The target is a fragment of GBP2, a single-strand telomeric DNA-binding protein from Saccharomyces cerevisiae. The binder was a nanobody, with residues numbered sequentially along the chain. Every structure and binding outcome here was predicted by computer, and none was measured.

Target sequence: GSHIDETAAKFTEGVNPGGDRNCFIYCSNLPFSTARSDLFDLFGPIGKINNAELKPQENGQPTGVAVVEYENLVDADFCIQKLNNYNYGGCSLQISYARRD

Starting nanobody: QVQLQESGGGLVQAGGSLRLSCAASGSGLIISYMGWYRQAPGKEREFVAGISIRGGTDYADSVKGRFTISRDNDTVYLQMNSLKPEDTAVYYCAAIPLGYSRSSSRNRYWGQGTQVTVSS

Predicted structure:
């Protein structure tokens, strides 16, 4: 089975914006300086997070993308309501339900 | 970026009540946590009560059962009942925007304070 250290890449691989309602959130347009711990400061006050990961760099450049899994569906709803288009670090966040292709 | 405006302070007899209000305004920030602190003459500023964006509350032991914090969007209220002379202080509103650590002083905002005086 997967090890805990097979983490950000597997969690974010194949994940895209614009999914149907579910507990996974796709967030793009994050400041390139964002660390994983910043995700918990940003998304944590909304509700209980099962996992949150930054999509790994592509071609040496940060993607500005994160995937967040909330424990409760209503918290994913609240996240989109509160954080879509939120100005964070000079960037307007783009948040929707995630989908896995 | 965030401006906080307190109101509702004043002079009241011991045993009386006051209701403090604090409205947050500013450039597009969402407030994850709002609270009240107070500073009496010769003492350090102390926590009184706090409330999160999801409505969870916390109180200093000295005010439990007498004070009630509530929140409507970015306006926070403190209902203060059974006031004592020991509650005399300047009361400050505080706010922390969503996405910022509580440990960073740059990201915690303070109001100018409102005087509460409880006469014996």
């Amino acid at each position: 089975g997967s090890h805990i250290d097979e983490t950000a890449a597997k969690f974010t691989e194949g994940v895209n914006p614009g999914g149907d309602r579910n507990c996974f959130i796709y967030c793009s347009n994050l400041p390139f300086s964002t660390a994983r711990s910043d995700l918990f400061d940003l998304f944590g006050p909304i509700g209980k997070i099962n996992n949150a990961e930054l999509k790994p760099q592509e071609n040496g450049q940060p993607t500005g993308v994160a995937v967040v899994e909330y424990e409760n569906l209503v918290d994913a709803d609240f996240c989109i309501q509160k954080l879509n288009n939120y100005n964070y670090g000079g960037c307007s966040l783009q948040i929707s339900y995630a989908r896995r292709d | 970026q965030v401006q906080l405006q307190e109101s509702g302070g004043g002079l009241v007899q011991a045993g009386g009540s006051l209701r403090l209000s604090c409205a947050a305004s500013g450039s597009g920030l969402i407030i994850s946590y709002m609270g009240w602190y107070r500073q009496a003459p010769g003492k350090e500023r102390e926590f009184v009560a706090g409330i999160s964006i999801r409505g969870g509350t916390d109180y200093a032991d000295s005010v439990k059962g007498r004070f009630t914090i509530s929140r409507d969007n970015d306006t926070v209220y403190l209902q203060m009942n059974s006031l004592k002379p020991e509650d005399t202080a300047v009361y400050y509103c505080a706010a922390i925007p969503l996405g910022y650590s509580r440990s960073s002083s740059r990201n915690r905002y303070w109001g100018q304070g409102t005087q509460v005086t409880v006469s014996s």

The site spanned helices carrying D41, P45, I46, F78, K82 and L83, and strands carrying Y86 and Y88. The nanobody met it with I30 and S32 in CDR1, I53 and R54 in CDR2, and L98 and G99 in CDR3. Each design was compared with the parent sequence, the best one so far.

## Design 1: position 52

S to T at position 52, in CDR2, left predicted binding about the same. Neither residue held a steady contact with the target, so the extra methyl group had no evident role. The parent sequence stayed.

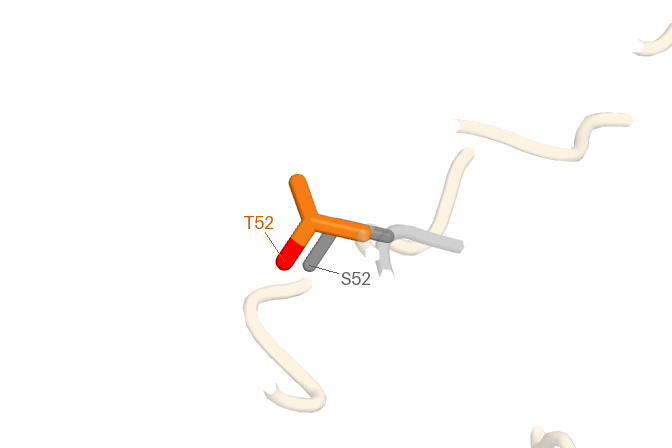
S to T at position 52, with the old side chain gray and the new one orange; target residues, blue in these close-ups, are too distant to appear. These views use one predicted model apiece and draw its polar contacts as dashes; the text counts only contacts that most of the models share.

## Design 2: positions 53 and 54

I to V at position 53 with R to N at position 54 gave a predicted loss. I53 had rested on target P45 and F78. R54 had lain against target I46 and F78, hydrogen-bonded to the I46 backbone and formed a salt bridge with D75. Shortening both may have cost these contacts, but no reliable pose emerged to show it.

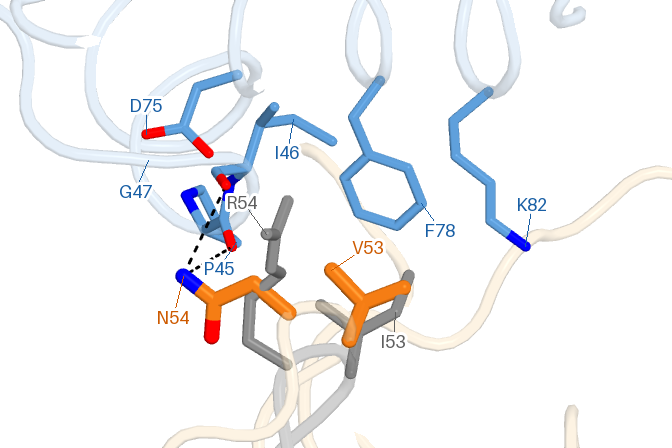
I to V at position 53 and R to N at position 54, near target P45, I46, D75 and F78.

## Design 3: position 100

With Y to F at position 100, in CDR3, predicted binding was essentially unchanged. Both rings only grazed target D41, suggesting that the hydroxyl contributed little in this pose.

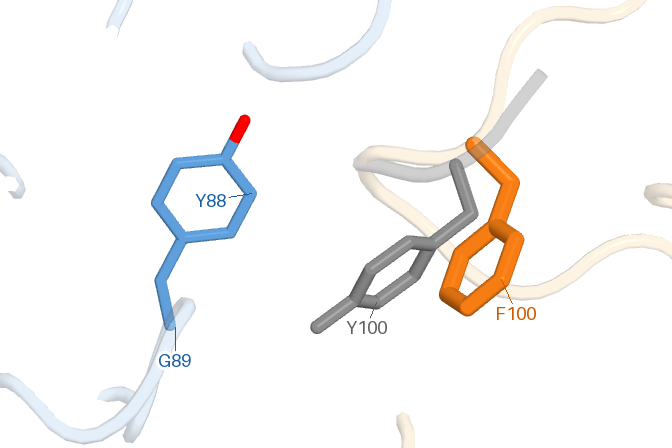
Y to F at position 100, with target Y88 and G89.

## Design 4: positions 98 and 99

L to Y at position 98 and G to D at position 99 made predicted binding much weaker. L98 had nestled against target P45, L83 and Y86, with its backbone hydrogen-bonded to Y86. G99 had shared a backbone hydrogen bond with target D41. The new complex could not be placed with confidence. Crowding by the tyrosine or repulsion between the aspartates could be responsible.

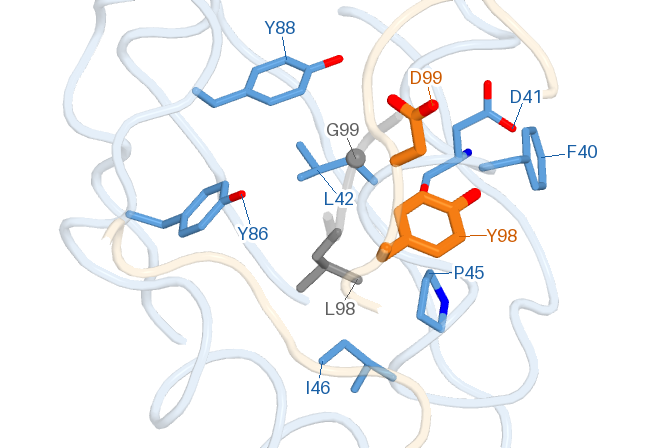
L to Y at position 98 and G to D at position 99, near target D41, P45 and Y86.

## Design 5: positions 29 and 30

Predicted binding was weaker after L to R at position 29 and I to L at position 30. In CDR1, L29 had brushed target Y86, while I30 had leaned on K82 and Y86. The new pose was uncertain, and neither mutation could be singled out.

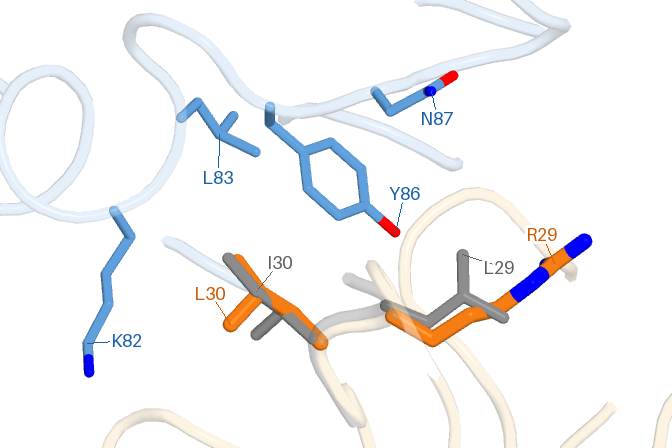
L to R at position 29 and I to L at position 30, near target K82 and Y86.

## Design 6: position 32

S to F at position 32 brought a predicted loss. The small serine had sat against target P45, where a phenyl ring may not fit, although there was no dependable pose to confirm this.

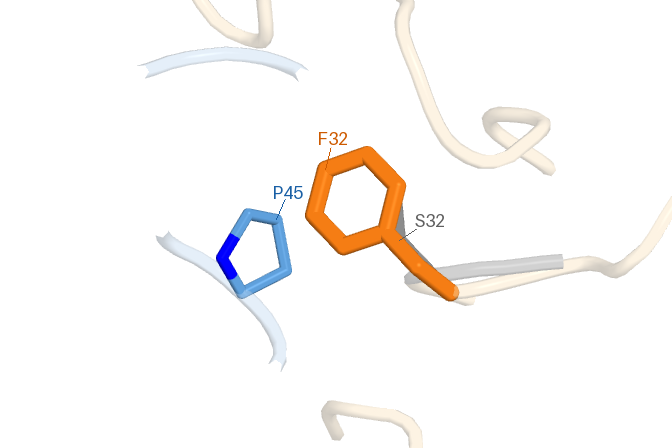
S to F at position 32, beside target P45.

## Design 7: position 54

R to G at position 54 made predicted binding stronger. Arginine's contacts with target I46, F78 and D75 gave way to a backbone-to-backbone hydrogen bond with P45. Binder Y33 and S52 also settled against P45, and S52 hydrogen-bonded to its backbone, while binder L98 lost its hydrogen bond to target Y86.

Removing the side chain probably let CDR2 close in on the proline, which appeared to outweigh a salt bridge. This became the parent sequence.

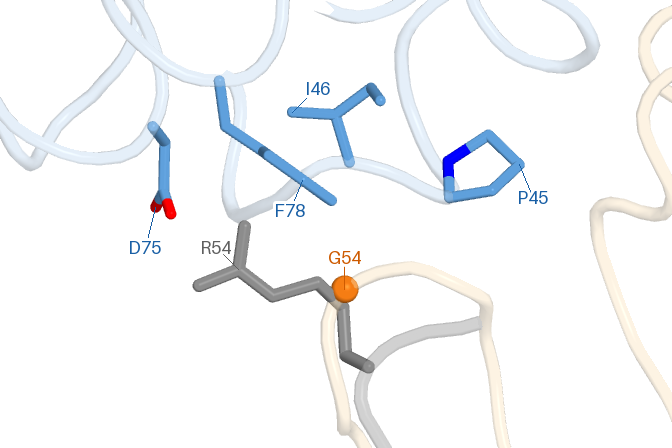
R to G at position 54, with target P45, I46, D75 and F78.

## Design 8: position 32

A large predicted loss followed S to D at position 32. Serine's contact with target P45 gave way to an unresolved pose. A charge is costly to bury against a nonpolar ring, so with the phenylalanine result, this suggested a spot for something small and neutral.

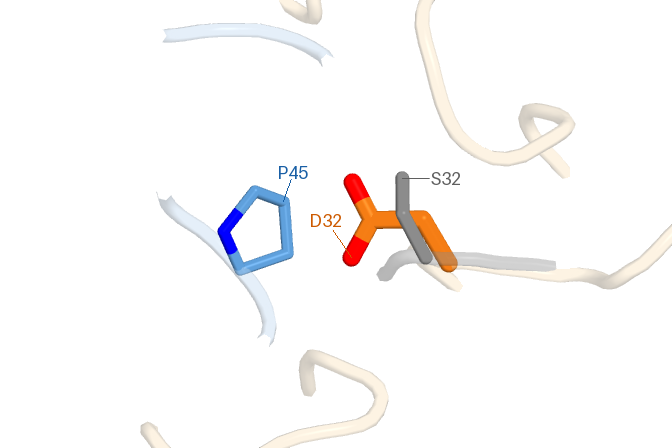
S to D at position 32, beside target P45.

## Design 9: positions 30 and 107

I to L at position 30 with N to D at position 107 produced a predicted gain. L30 kept isoleucine's packing and backbone hydrogen bond with target Y86, and also reached K82. Position 107, in CDR3, had no lasting contact before or after.

Leucine's different branching may have fitted better, but it was never tested alone, and it had been part of the predicted loss in design 5. Both mutations entered the parent sequence.

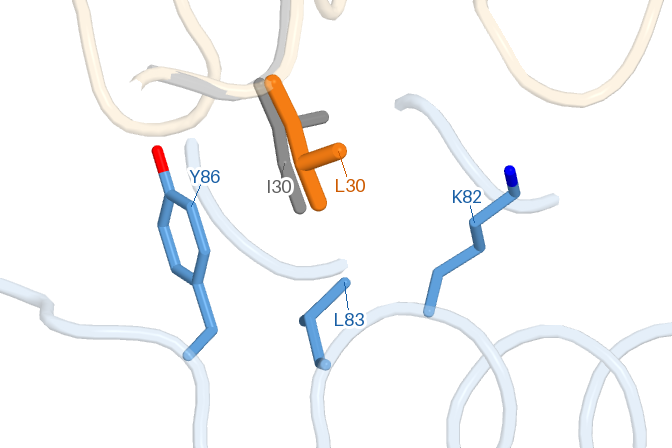
I to L at position 30, with target K82, L83 and Y86.

## Design 10: position 99

Predicted binding grew stronger with G to S at position 99. Glycine had by then only skimmed target D41, L42 and Y88, and serine skimmed just Y88. Its neighbors changed more. Binder Y100 gained hydrogen bonds to target S33, including its backbone, and binder L98 regained its backbone hydrogen bond to Y86 while leaving P45 and L83.

Serine, being less flexible than glycine, may have reshaped CDR3. The mutation was carried forward.

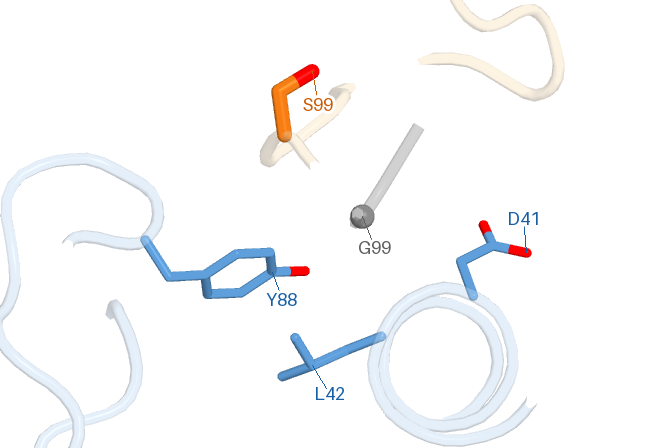
G to S at position 99, with target D41, L42 and Y88.

## Design 11: positions 53 and 101

I to R at position 53 and S to R at position 101 sharply weakened predicted binding. The nanobody adopted a different pose. Position 53 left target P45 and F78 and only grazed D38 and D41, while position 101, in CDR3, traded a faint contact with target D38 for one with Y86. Arginine plausibly suited the nonpolar patch poorly, though either mutation could have contributed.

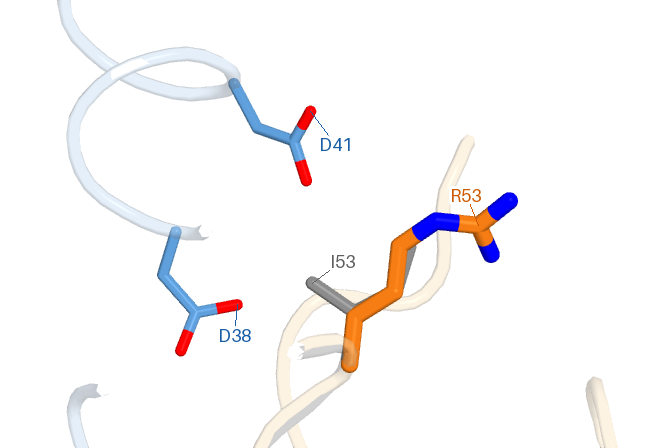
I to R at position 53, near target D38 and D41, with the old binder laid onto the new pose.

## Design 12: positions 53 and 101

I to V at position 53 with S to T at position 101 led to a large predicted loss. The pose shifted. Where isoleucine had pressed on target P45 and F78, valine made only glancing contact with them and I46, and T101 lost serine's light touch on D38. Valine may be too short here, but its effect was not isolated.

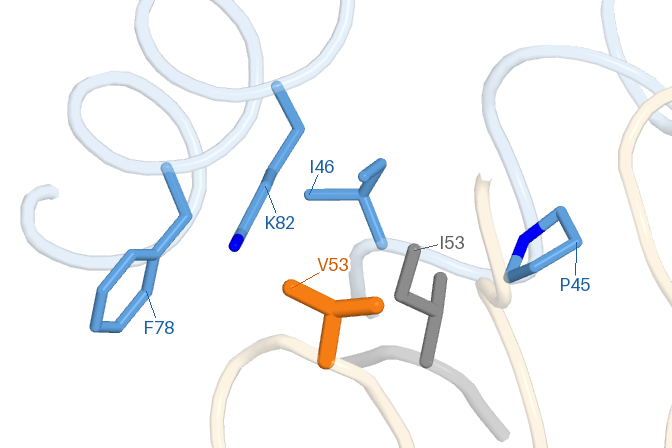
I to V at position 53, with target P45, I46, F78 and K82.

## Design 13: position 54

After G to T at position 54, predicted binding was much weaker. Threonine lay against target I46 and F78, but glycine's backbone hydrogen bond to P45 disappeared, as did binder S52's contacts with P45. The side chain seemed to prop the loop away from the proline.

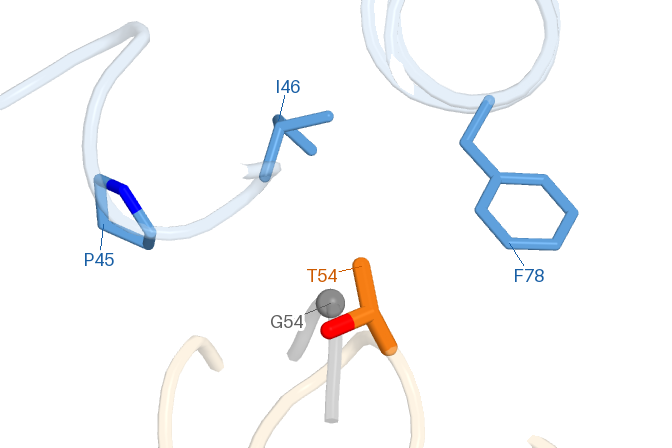
G to T at position 54, with target P45, I46 and F78.

## Design 14: position 52

S to T at position 52 made no appreciable difference to predicted binding. Unlike in design 1, this position was now at the interface. Both residues touched target P45 and hydrogen-bonded to its backbone, consistent with either small hydroxyl side chain serving. The parent sequence kept serine.

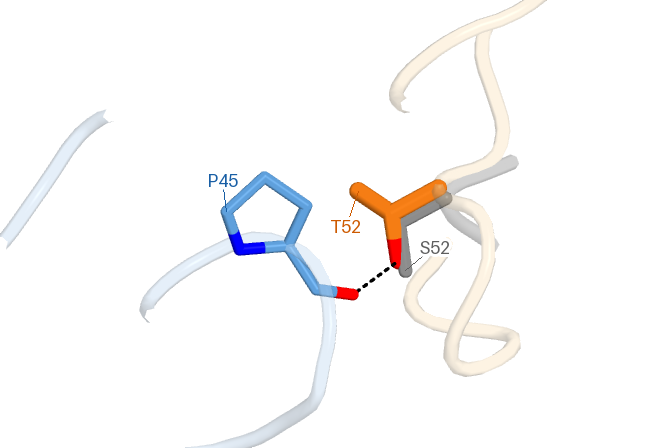
S to T at position 52, beside target P45.

## Design 15: position 30

L to Y at position 30 caused a steep predicted loss. Tyrosine contacted target L83 and Y86, but gave up leucine's contact with K82 and its backbone hydrogen bond to Y86. The larger ring probably displaced the CDR1 backbone.

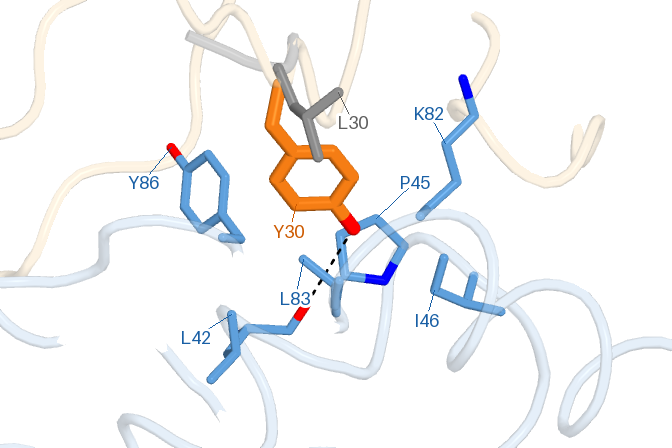
L to Y at position 30, with target K82, L83 and Y86.

## Design 16: position 54

G to D at position 54 left predicted binding far weaker. Aspartate touched target I46, and binder Y100 picked up target T34, but the hydrogen bonds to P45 from positions 52 and 54 were lost, along with S52's packing. Neutral threonine had done likewise, pointing to the presence of a side chain more than to its charge.

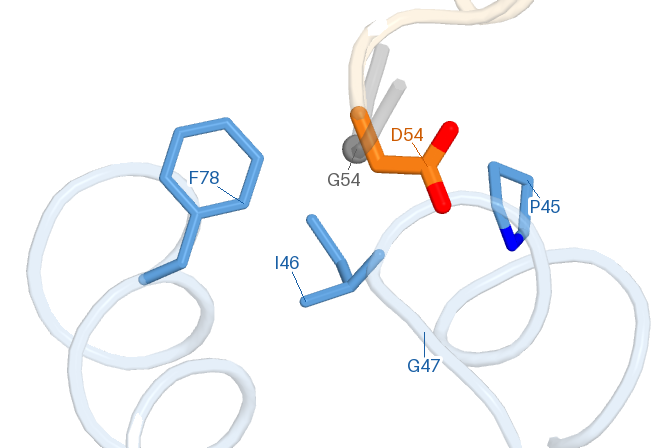
G to D at position 54, with target P45, I46 and F78.

## Design 17: position 100

Y to E at position 100 resulted in a large predicted loss. Tyrosine had lain against target P31, S33, Y88 and G89 and hydrogen-bonded to S33. Glutamate yielded no trustworthy pose, and presumably could not replace the ring's broad surface. The neutral phenylalanine result predated these contacts, so it could not show whether the hydroxyl now mattered.

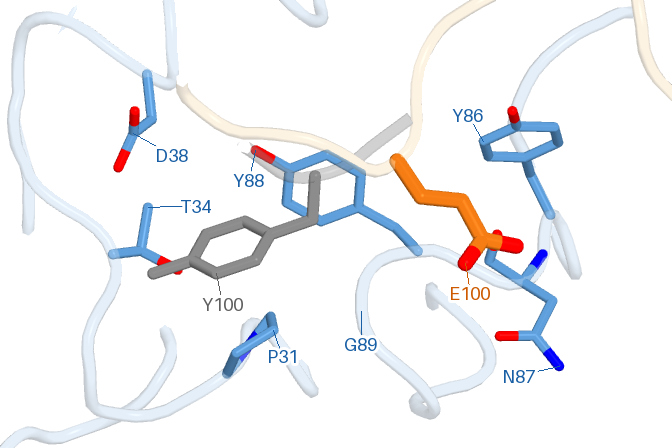
Y to E at position 100, with target P31, Y88 and G89.

## The final design

The best overall was design 10, carrying I to L at position 30, R to G at position 54, S in place of G at position 99, and N to D at position 107. Its predicted binding was far stronger than that of the start, with moderate confidence in the modelled interface.

Final sequence: QVQLQESGGGLVQAGGSLRLSCAASGSGLLISYMGWYRQAPGKEREFVAGISIGGGTDYADSVKGRFTISRDNDTVYLQMNSLKPEDTAVYYCAAIPLSYSRSSSRDRYWGQGTQVTVSS

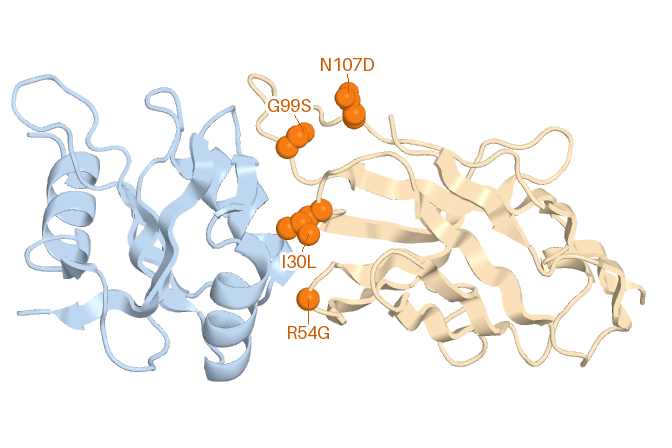
The final complex, with the target pale blue, the binder pale orange and side chains that differ from the start as orange spheres.

## What the target wants

The predictions favor a close fit around target P45. On the binder, that means a small neutral residue at 32 beside Y33, serine or threonine at 52, and glycine at 54 so that the backbone can hydrogen-bond. Isoleucine at 53 covers target P45 and F78, though its replacements were only tried in pairs.

Target Y86 is a second anchor, met by binder leucines at 30 and 98 through both packing and backbone hydrogen bonds. Serine at 99 is favored, apparently for helping binder Y100 reach the target's P31, S33, Y88 and G89.

The predictions argue against bulk or negative charge at 32, an aromatic ring like tyrosine's at 30, glutamate at 100, and every side chain tried at 54, even one that offered a salt bridge.